Researcher: Which surface does this minibinder cover on its target, a bacterial ImmA/IrrE family metallo-endopeptidase?

Target: MKHPELTDVFVAAFDRLEPYIEKKYGIPVRIRDVPNPFTGDLDGAEIHVDYDVDPETALFIIAHLFGHTVQWNLSSRARTLGLTPVTPPVAEEVLKELLQYEHEAAQYSITLFHEAGVWELDRWLTDFSACDLAYLSHFYRTGEKREFFSFWTAGTPLLTPLPIPLFFPEKWLSRWDGVVI

Starting binder: SLEEIIARAAEKRARRARDRGVSVVFAPLPVPLGGGTTVEADFPSSSLSPSERAFLAKNLSRFIREELRELEQ

Folding the sequences together gives this model.
Amino acid sequence: MKHPELTDVFVAAFDRLEPYIEKKYGIPVRIRDVPNPFTGDLDGAEIHVDYDVDPETALFIIAHLFGHTVQWNLSSRARTLGLTPVTPPVAEEVLKELLQYEHEAAQYSITLFHEAGVWELDRWLTDFSACDLAYLSHFYRTGEKREFFSFWTAGTPLLTPLPIPLFFPEKWLSRWDGVVI
Amino acid sequence: SLEEIIARAAEKRARRARDRGVSVVFAPLPVPLGGGTTVEADFPSSSLSPSERAFLAKNLSRFIREELRELEQ
């Protein structure tokens, strides 16, 4: 964990978000065995979290995969981006598109937090999302996997909440995702 | 079987510790499955807060119960 002193805060937020996502959006959160090095999975209708993931990572996973779940239900291009295997090095035009895809998911994630009444984690979600983006950018450019938190920058520009349109979850294909450990 | 599910979970944790180059002491922790049934699963004993331990135990219980339900199919 990056913030072990905030464990109780992460657990409380997870316990608030999980039932909210299922009740409001009809998207169950399931605890499963997600193969290493992945920590989560989505299919457009459900979110899966690995059983052996710390509370901080688990909270980020459900928030971020919820964002991708919104995207997959709204856009065939988003599904193509999420389902197409990435082979580094990635061309700059594709890289831009992939990073925009990841950033938009985080904008839905912060909206989800606010809808569920979680207002105290904007700084955390923003900085964690920026770290994830930097990690992915490096991997997409070089094929090199560096330690995830080596990309941490505190105080990154706050995420702008993105309104979540009405949609009805549909199952597509599973894709492994989440923070690589 | 239940024993196999627990062994798989323990192996996954051990593998993650090795991949990160961390030496971790594991100790058994009771994991309630409901209906008065409790199993023991190995957890890192010295690096986890009580709150983190409770979270992981809850999720391991959820995973085990779902795996057992699927075996009945």

Modeller: The binder's first helix lies against acidic target loops carrying D33, D52 and Y51. Its second covers a nonpolar patch formed by the target's V11, F14, I31 and P55, edged with charged residues. Every structure, and every gain, loss or tie described here, is computed rather than measured.

Researcher: Does the binder's R13Q variant bind better or worse than the starting design?

Modeller: Worse, by prediction. In the first helix, R13 forms a salt bridge with target D52. Glutamine still touches D52 and hydrogen-bonds to it, but probably misses the charge attraction.

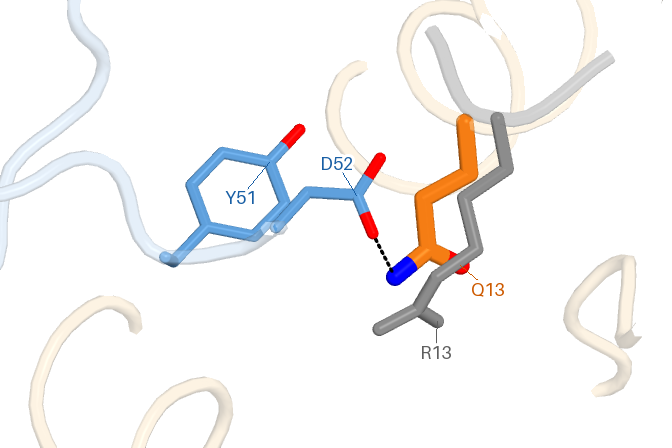
R13Q beside target Y51 and D52, with the old side chain gray, the new one orange and target residues blue. Throughout, dashed lines are the polar contacts of just the one model drawn; a bond that most other predictions lack is treated as absent in the text.

Researcher: Which way does affinity move with R16M?

Modeller: Downward, in the model. R16, a turn further along, bridges to target D50 and D52 and hydrogen-bonds to N36 and the D52 backbone. Methionine can supply none of that polar chemistry and only grazes N36 and D52.

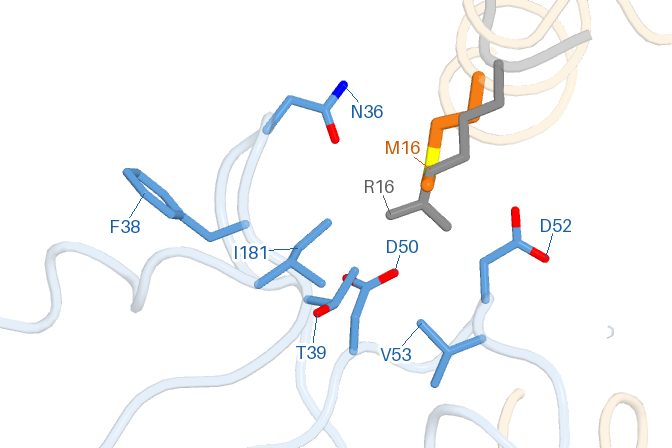
R16M with target N36, D50, D52 and their neighbours.

Researcher: Is K12R+R13L+E66M predicted to strengthen or weaken binding?

Modeller: Neither; predicted binding stays about level. R12 keeps lysine's salt bridge to target D50, loses the one to D33 and adds a hydrogen bond to Y51. L13 rests against target Y51 and D52 without charge pairing, while M66, in the second helix, gives up the bridge to target R32. Gains may offset losses, but they can't be separated here.

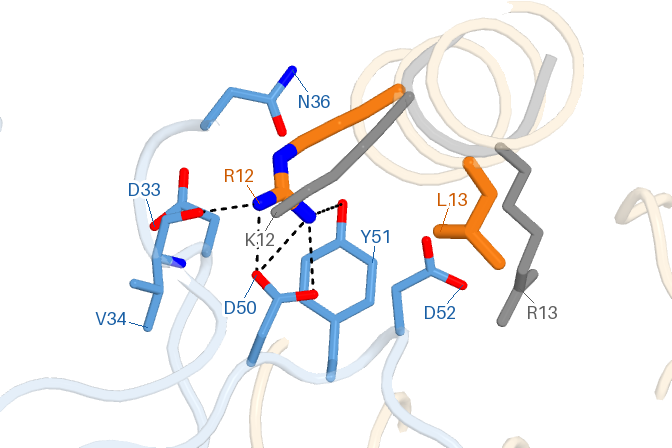
K12R and R13L with target D33, D50, Y51 and D52.

Researcher: How would you describe the impact of R62M?

Modeller: Negative, most likely. In the second helix, R62 pairs with target E18, hydrogen-bonds to the V29 backbone and lies against I31. Methionine keeps only the I31 contact, suggesting that arginine's charged tip matters.

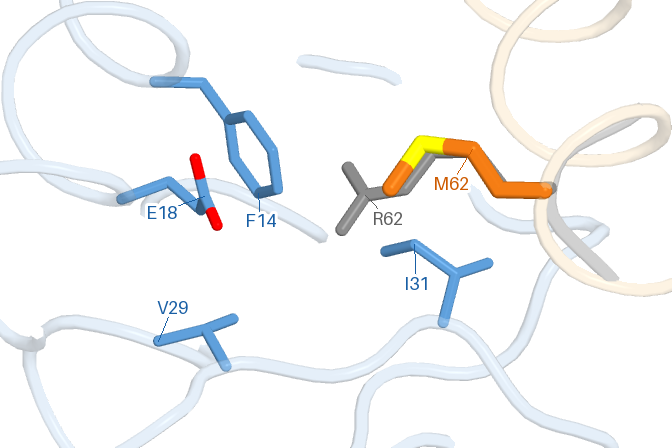
R62M with target F14, E18, V29 and I31.

Researcher: Tell me whether E52Q affects binding.

Modeller: It seems to: predicted binding improves, so it enters the working design. Early in the second helix, E52 touches target M1 and P55, whereas glutamine touches M1 and T7. Shedding a negative charge near an acidic surface may be what helps.

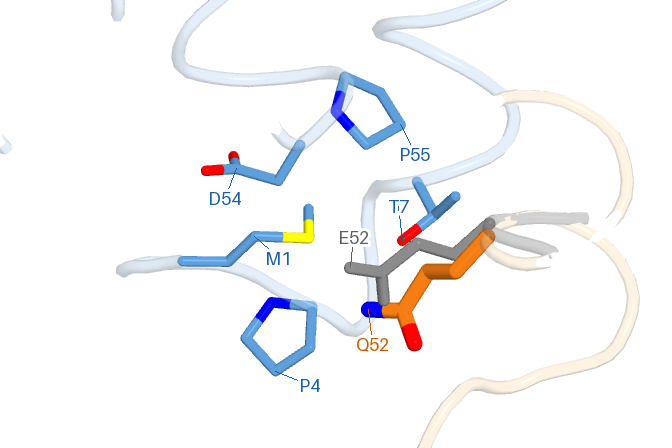
E52Q with target M1, T7, D54 and P55.

Researcher: Is Q52Y+F55L+L56N worth synthesizing for tighter binding?

Modeller: No, it is predicted to bind far worse. In the working design, F55 fills the patch of target V11, F14, P55 and A58, Q52 meets M1 and T7, and L56 only brushes Y51 and D52. The variant has no reliable modelled placement, so its contacts are unknown. Losing the phenyl ring is a plausible but unisolated cause.

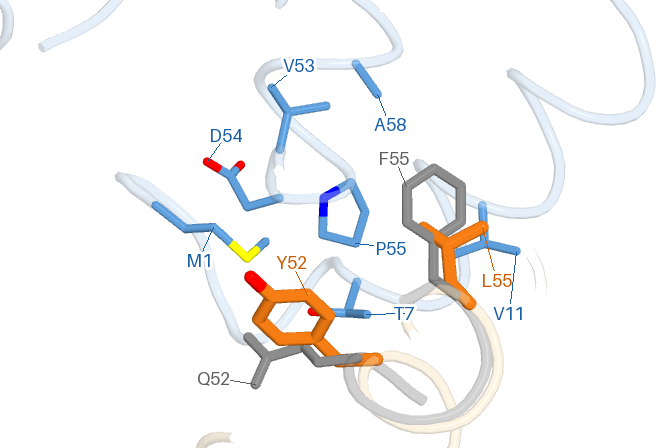
F55L and Q52Y with target M1, T7, V11, P55 and A58.

Researcher: Would S61A bind better or worse than the working design?

Modeller: Worse; predicted binding drops. Neither serine nor alanine at this second-helix position holds a steady target contact. Elsewhere, binder A9 loses a backbone hydrogen bond to target Y51, and binder L56 settles against D52. These shifts don't clearly explain the result.

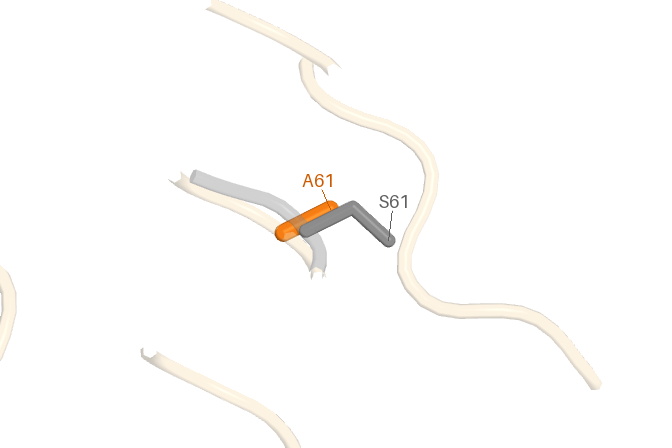
S61A, with no target residue close enough to draw.

Researcher: Where does L60Y take the affinity?

Modeller: Downward, by prediction. Both side chains reach target Y51 from the second helix, but with tyrosine, binder N59 loses its Y51 contact. The larger ring may crowd this spot, despite new contacts with target T7, I31 and D52 elsewhere.

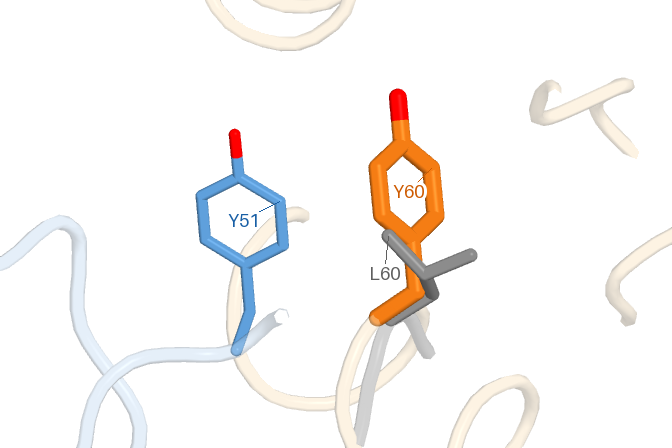
L60Y beside target Y51.

Researcher: Should R16K+F55M+F63L strengthen or weaken binding?

Modeller: It is predicted to weaken it greatly. K16 holds target D52 but lets go of N36, F38 and D50. M55 keeps target V11 and P55 but loses F14, D54 and A58. L63 retains target R32 and Y51 but loses D33. Each replacement covers less of the target, so none can be singled out.

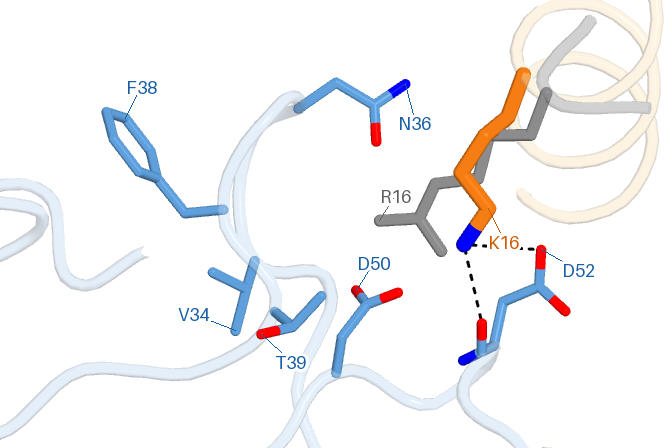
R16K with target N36, F38, D50 and D52.

Researcher: What impact does S51V+K58R+N59M have?

Modeller: Positive, most likely, and the working design takes all three second-helix replacements. V51 trades serine's hydrogen bond to target D8 for packing against it, while still touching T7. R58 preserves the salt bridge to target D15. M59 keeps asparagine's contacts with target I31 and Y51 and also reaches V49. Better nonpolar packing could explain the gain, though the credit is shared.

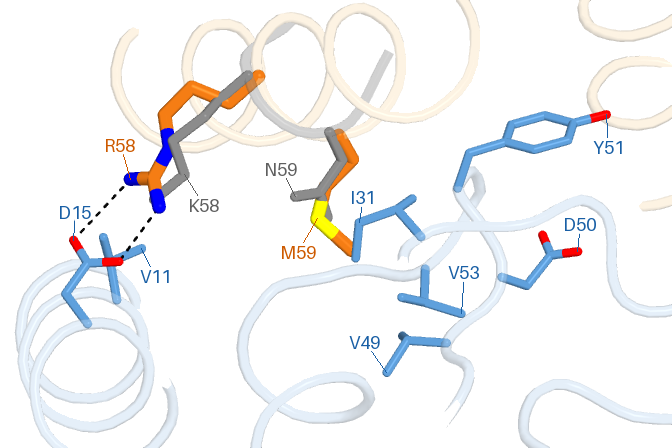
N59M and K58R with target D15, I31, V49 and Y51.

Researcher: Does G35E affect binding?

Modeller: It doesn't appear to in the predictions, so glycine stays. The position lies in a binder loop, where neither residue makes lasting contact with the target.

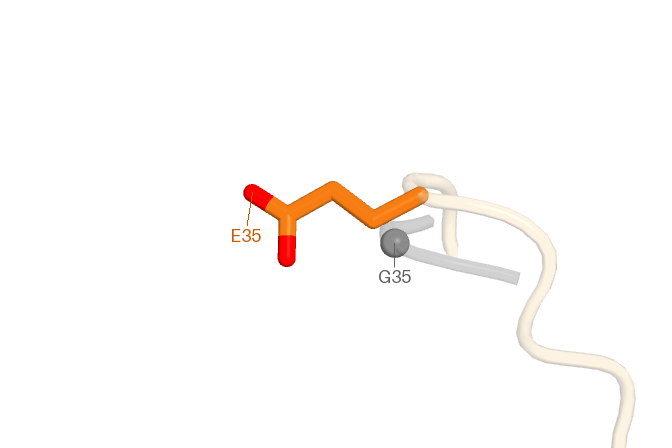
G35E, with no target residue near enough to show.

Researcher: Is E66D worth making for tighter binding?

Modeller: Probably not; predicted binding looks unchanged. The shorter aspartate loses glutamate's salt bridge to target R32 and just skims I31, while binder R16 loses its hydrogen bond to the target's F38 backbone. Both links seem dispensable, and E66 stays.

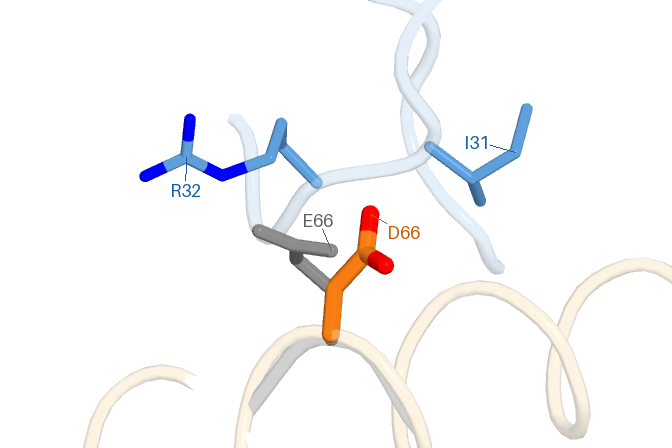
E66D with target I31 and R32.

Researcher: I'm considering ordering A17L. Does it bind better or worse?

Modeller: Better, in the model, so it joins the working design. Neither alanine nor leucine steadily touches the target from this first-helix position, so contacts offer no explanation. Leucine might support the binder's own fold, but that is conjecture.

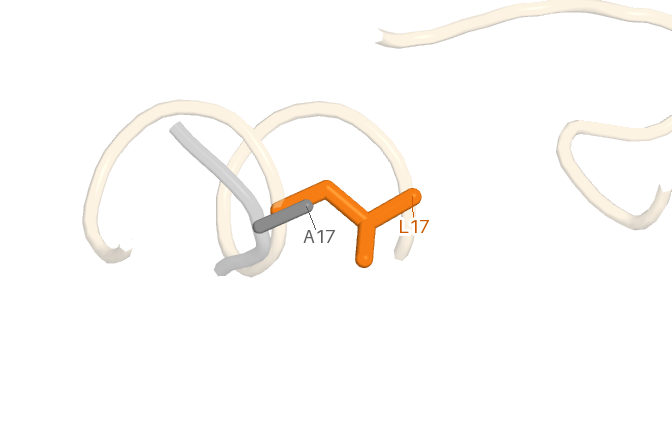
A17L, with no target residue within drawing range.

Researcher: In which direction does R13Y move affinity?

Modeller: Downward, as computed. Tyrosine lies against target D52 without the salt bridge, and binder R16 swaps its hydrogen bond to the D52 backbone for simple packing. As with glutamine, the missing charge may be responsible. Leucine is tolerated here, but only tested alongside replacements that might compensate.

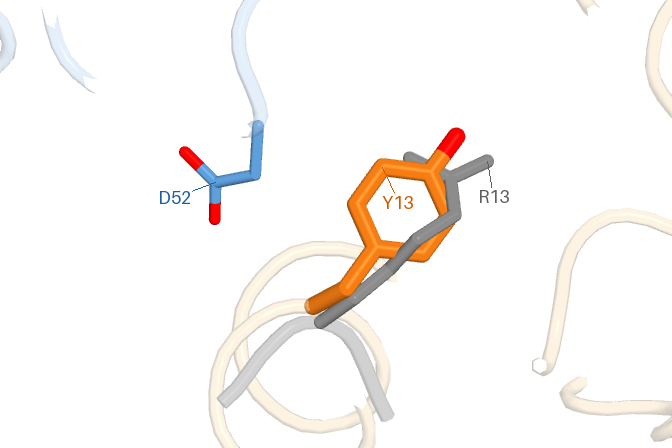
R13Y beside target D52.

Researcher: Is A9V expected to strengthen or weaken binding?

Modeller: To weaken it sharply, the model says. A9 sits against target Y51 from the first helix. Valine does too, and binder F63 even gains contact with target I31, so lost contacts aren't the explanation. Valine's branched side chain may fit this space poorly, and it also favors helices less.

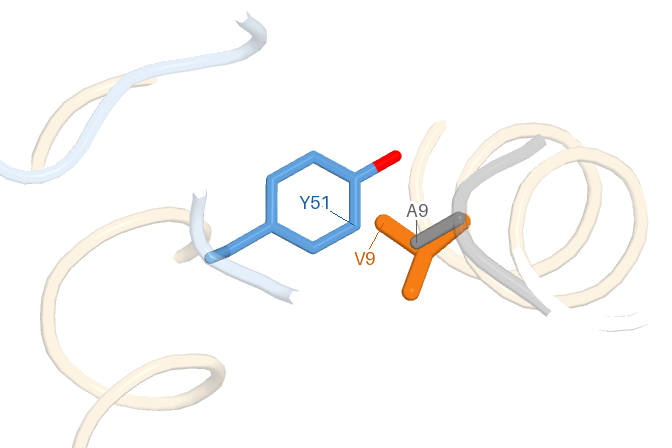
A9V beside target Y51.

Researcher: What is the impact of L60F?

Modeller: Strongly negative, by prediction. Phenylalanine touches target Y51 as leucine does. Binder A9 regains its backbone hydrogen bond to Y51 and binder M59 reaches target F14, yet neither gain rescues it. Since tyrosine also fares worse, an aromatic ring may be too bulky here.

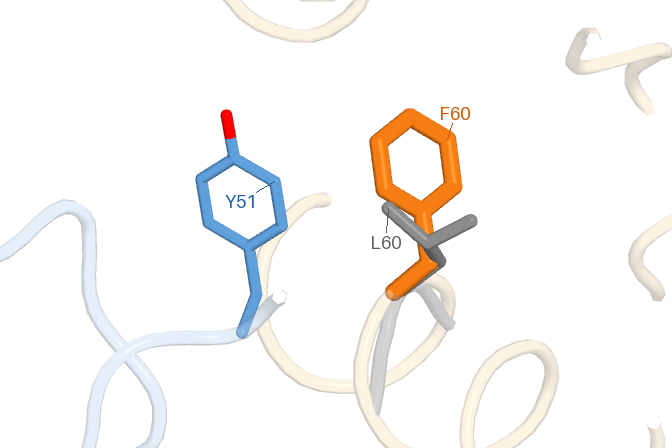
L60F beside target Y51.

Researcher: Which design comes out best overall?

Modeller: The one carrying A17L+S51V+E52Q+K58R+N59M. It is predicted to bind far better than the start, with a confidently modelled interface.

Final binder: SLEEIIARAAEKRARRLRDRGVSVVFAPLPVPLGGGTTVEADFPSSSLSPVQRAFLARMLSRFIREELRELEQ

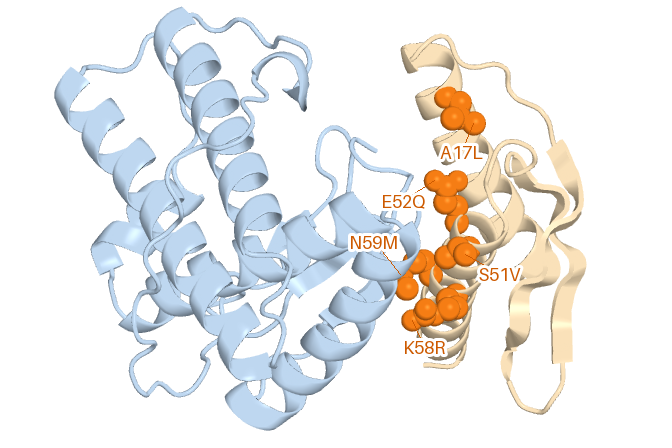
The final complex, with the target pale blue, the binder pale orange and side chains that differ from the start as orange spheres.

Researcher: What does this target want from a binder?

Modeller: The predictions favor positive charges facing its acidic residues: binder K12 at target D33 and D50, R13 at D52, R16 at D50 and D52, R58 at D15, and R62 at E18. The evidence is clearest for R13, R16 and R62, where lone neutral replacements lower predicted affinity.

They also favor closely fitted nonpolar side chains. Target Y51 is surrounded by the binder's small A9, aliphatic M59 and L60, and aromatic F63, while binder F55 covers the patch around target V11 and F14. The support for both phenylalanines, like that for V51, R58 and M59, comes from combined replacements.

Binder position 52 does better with glutamine than glutamate, and L17 and S61 are favored for reasons the contacts leave open. Positions 35 and 66 look tolerant. Above all, the predictions argue against stripping the charge from those arginines or adding bulk at binder positions 9 and 60.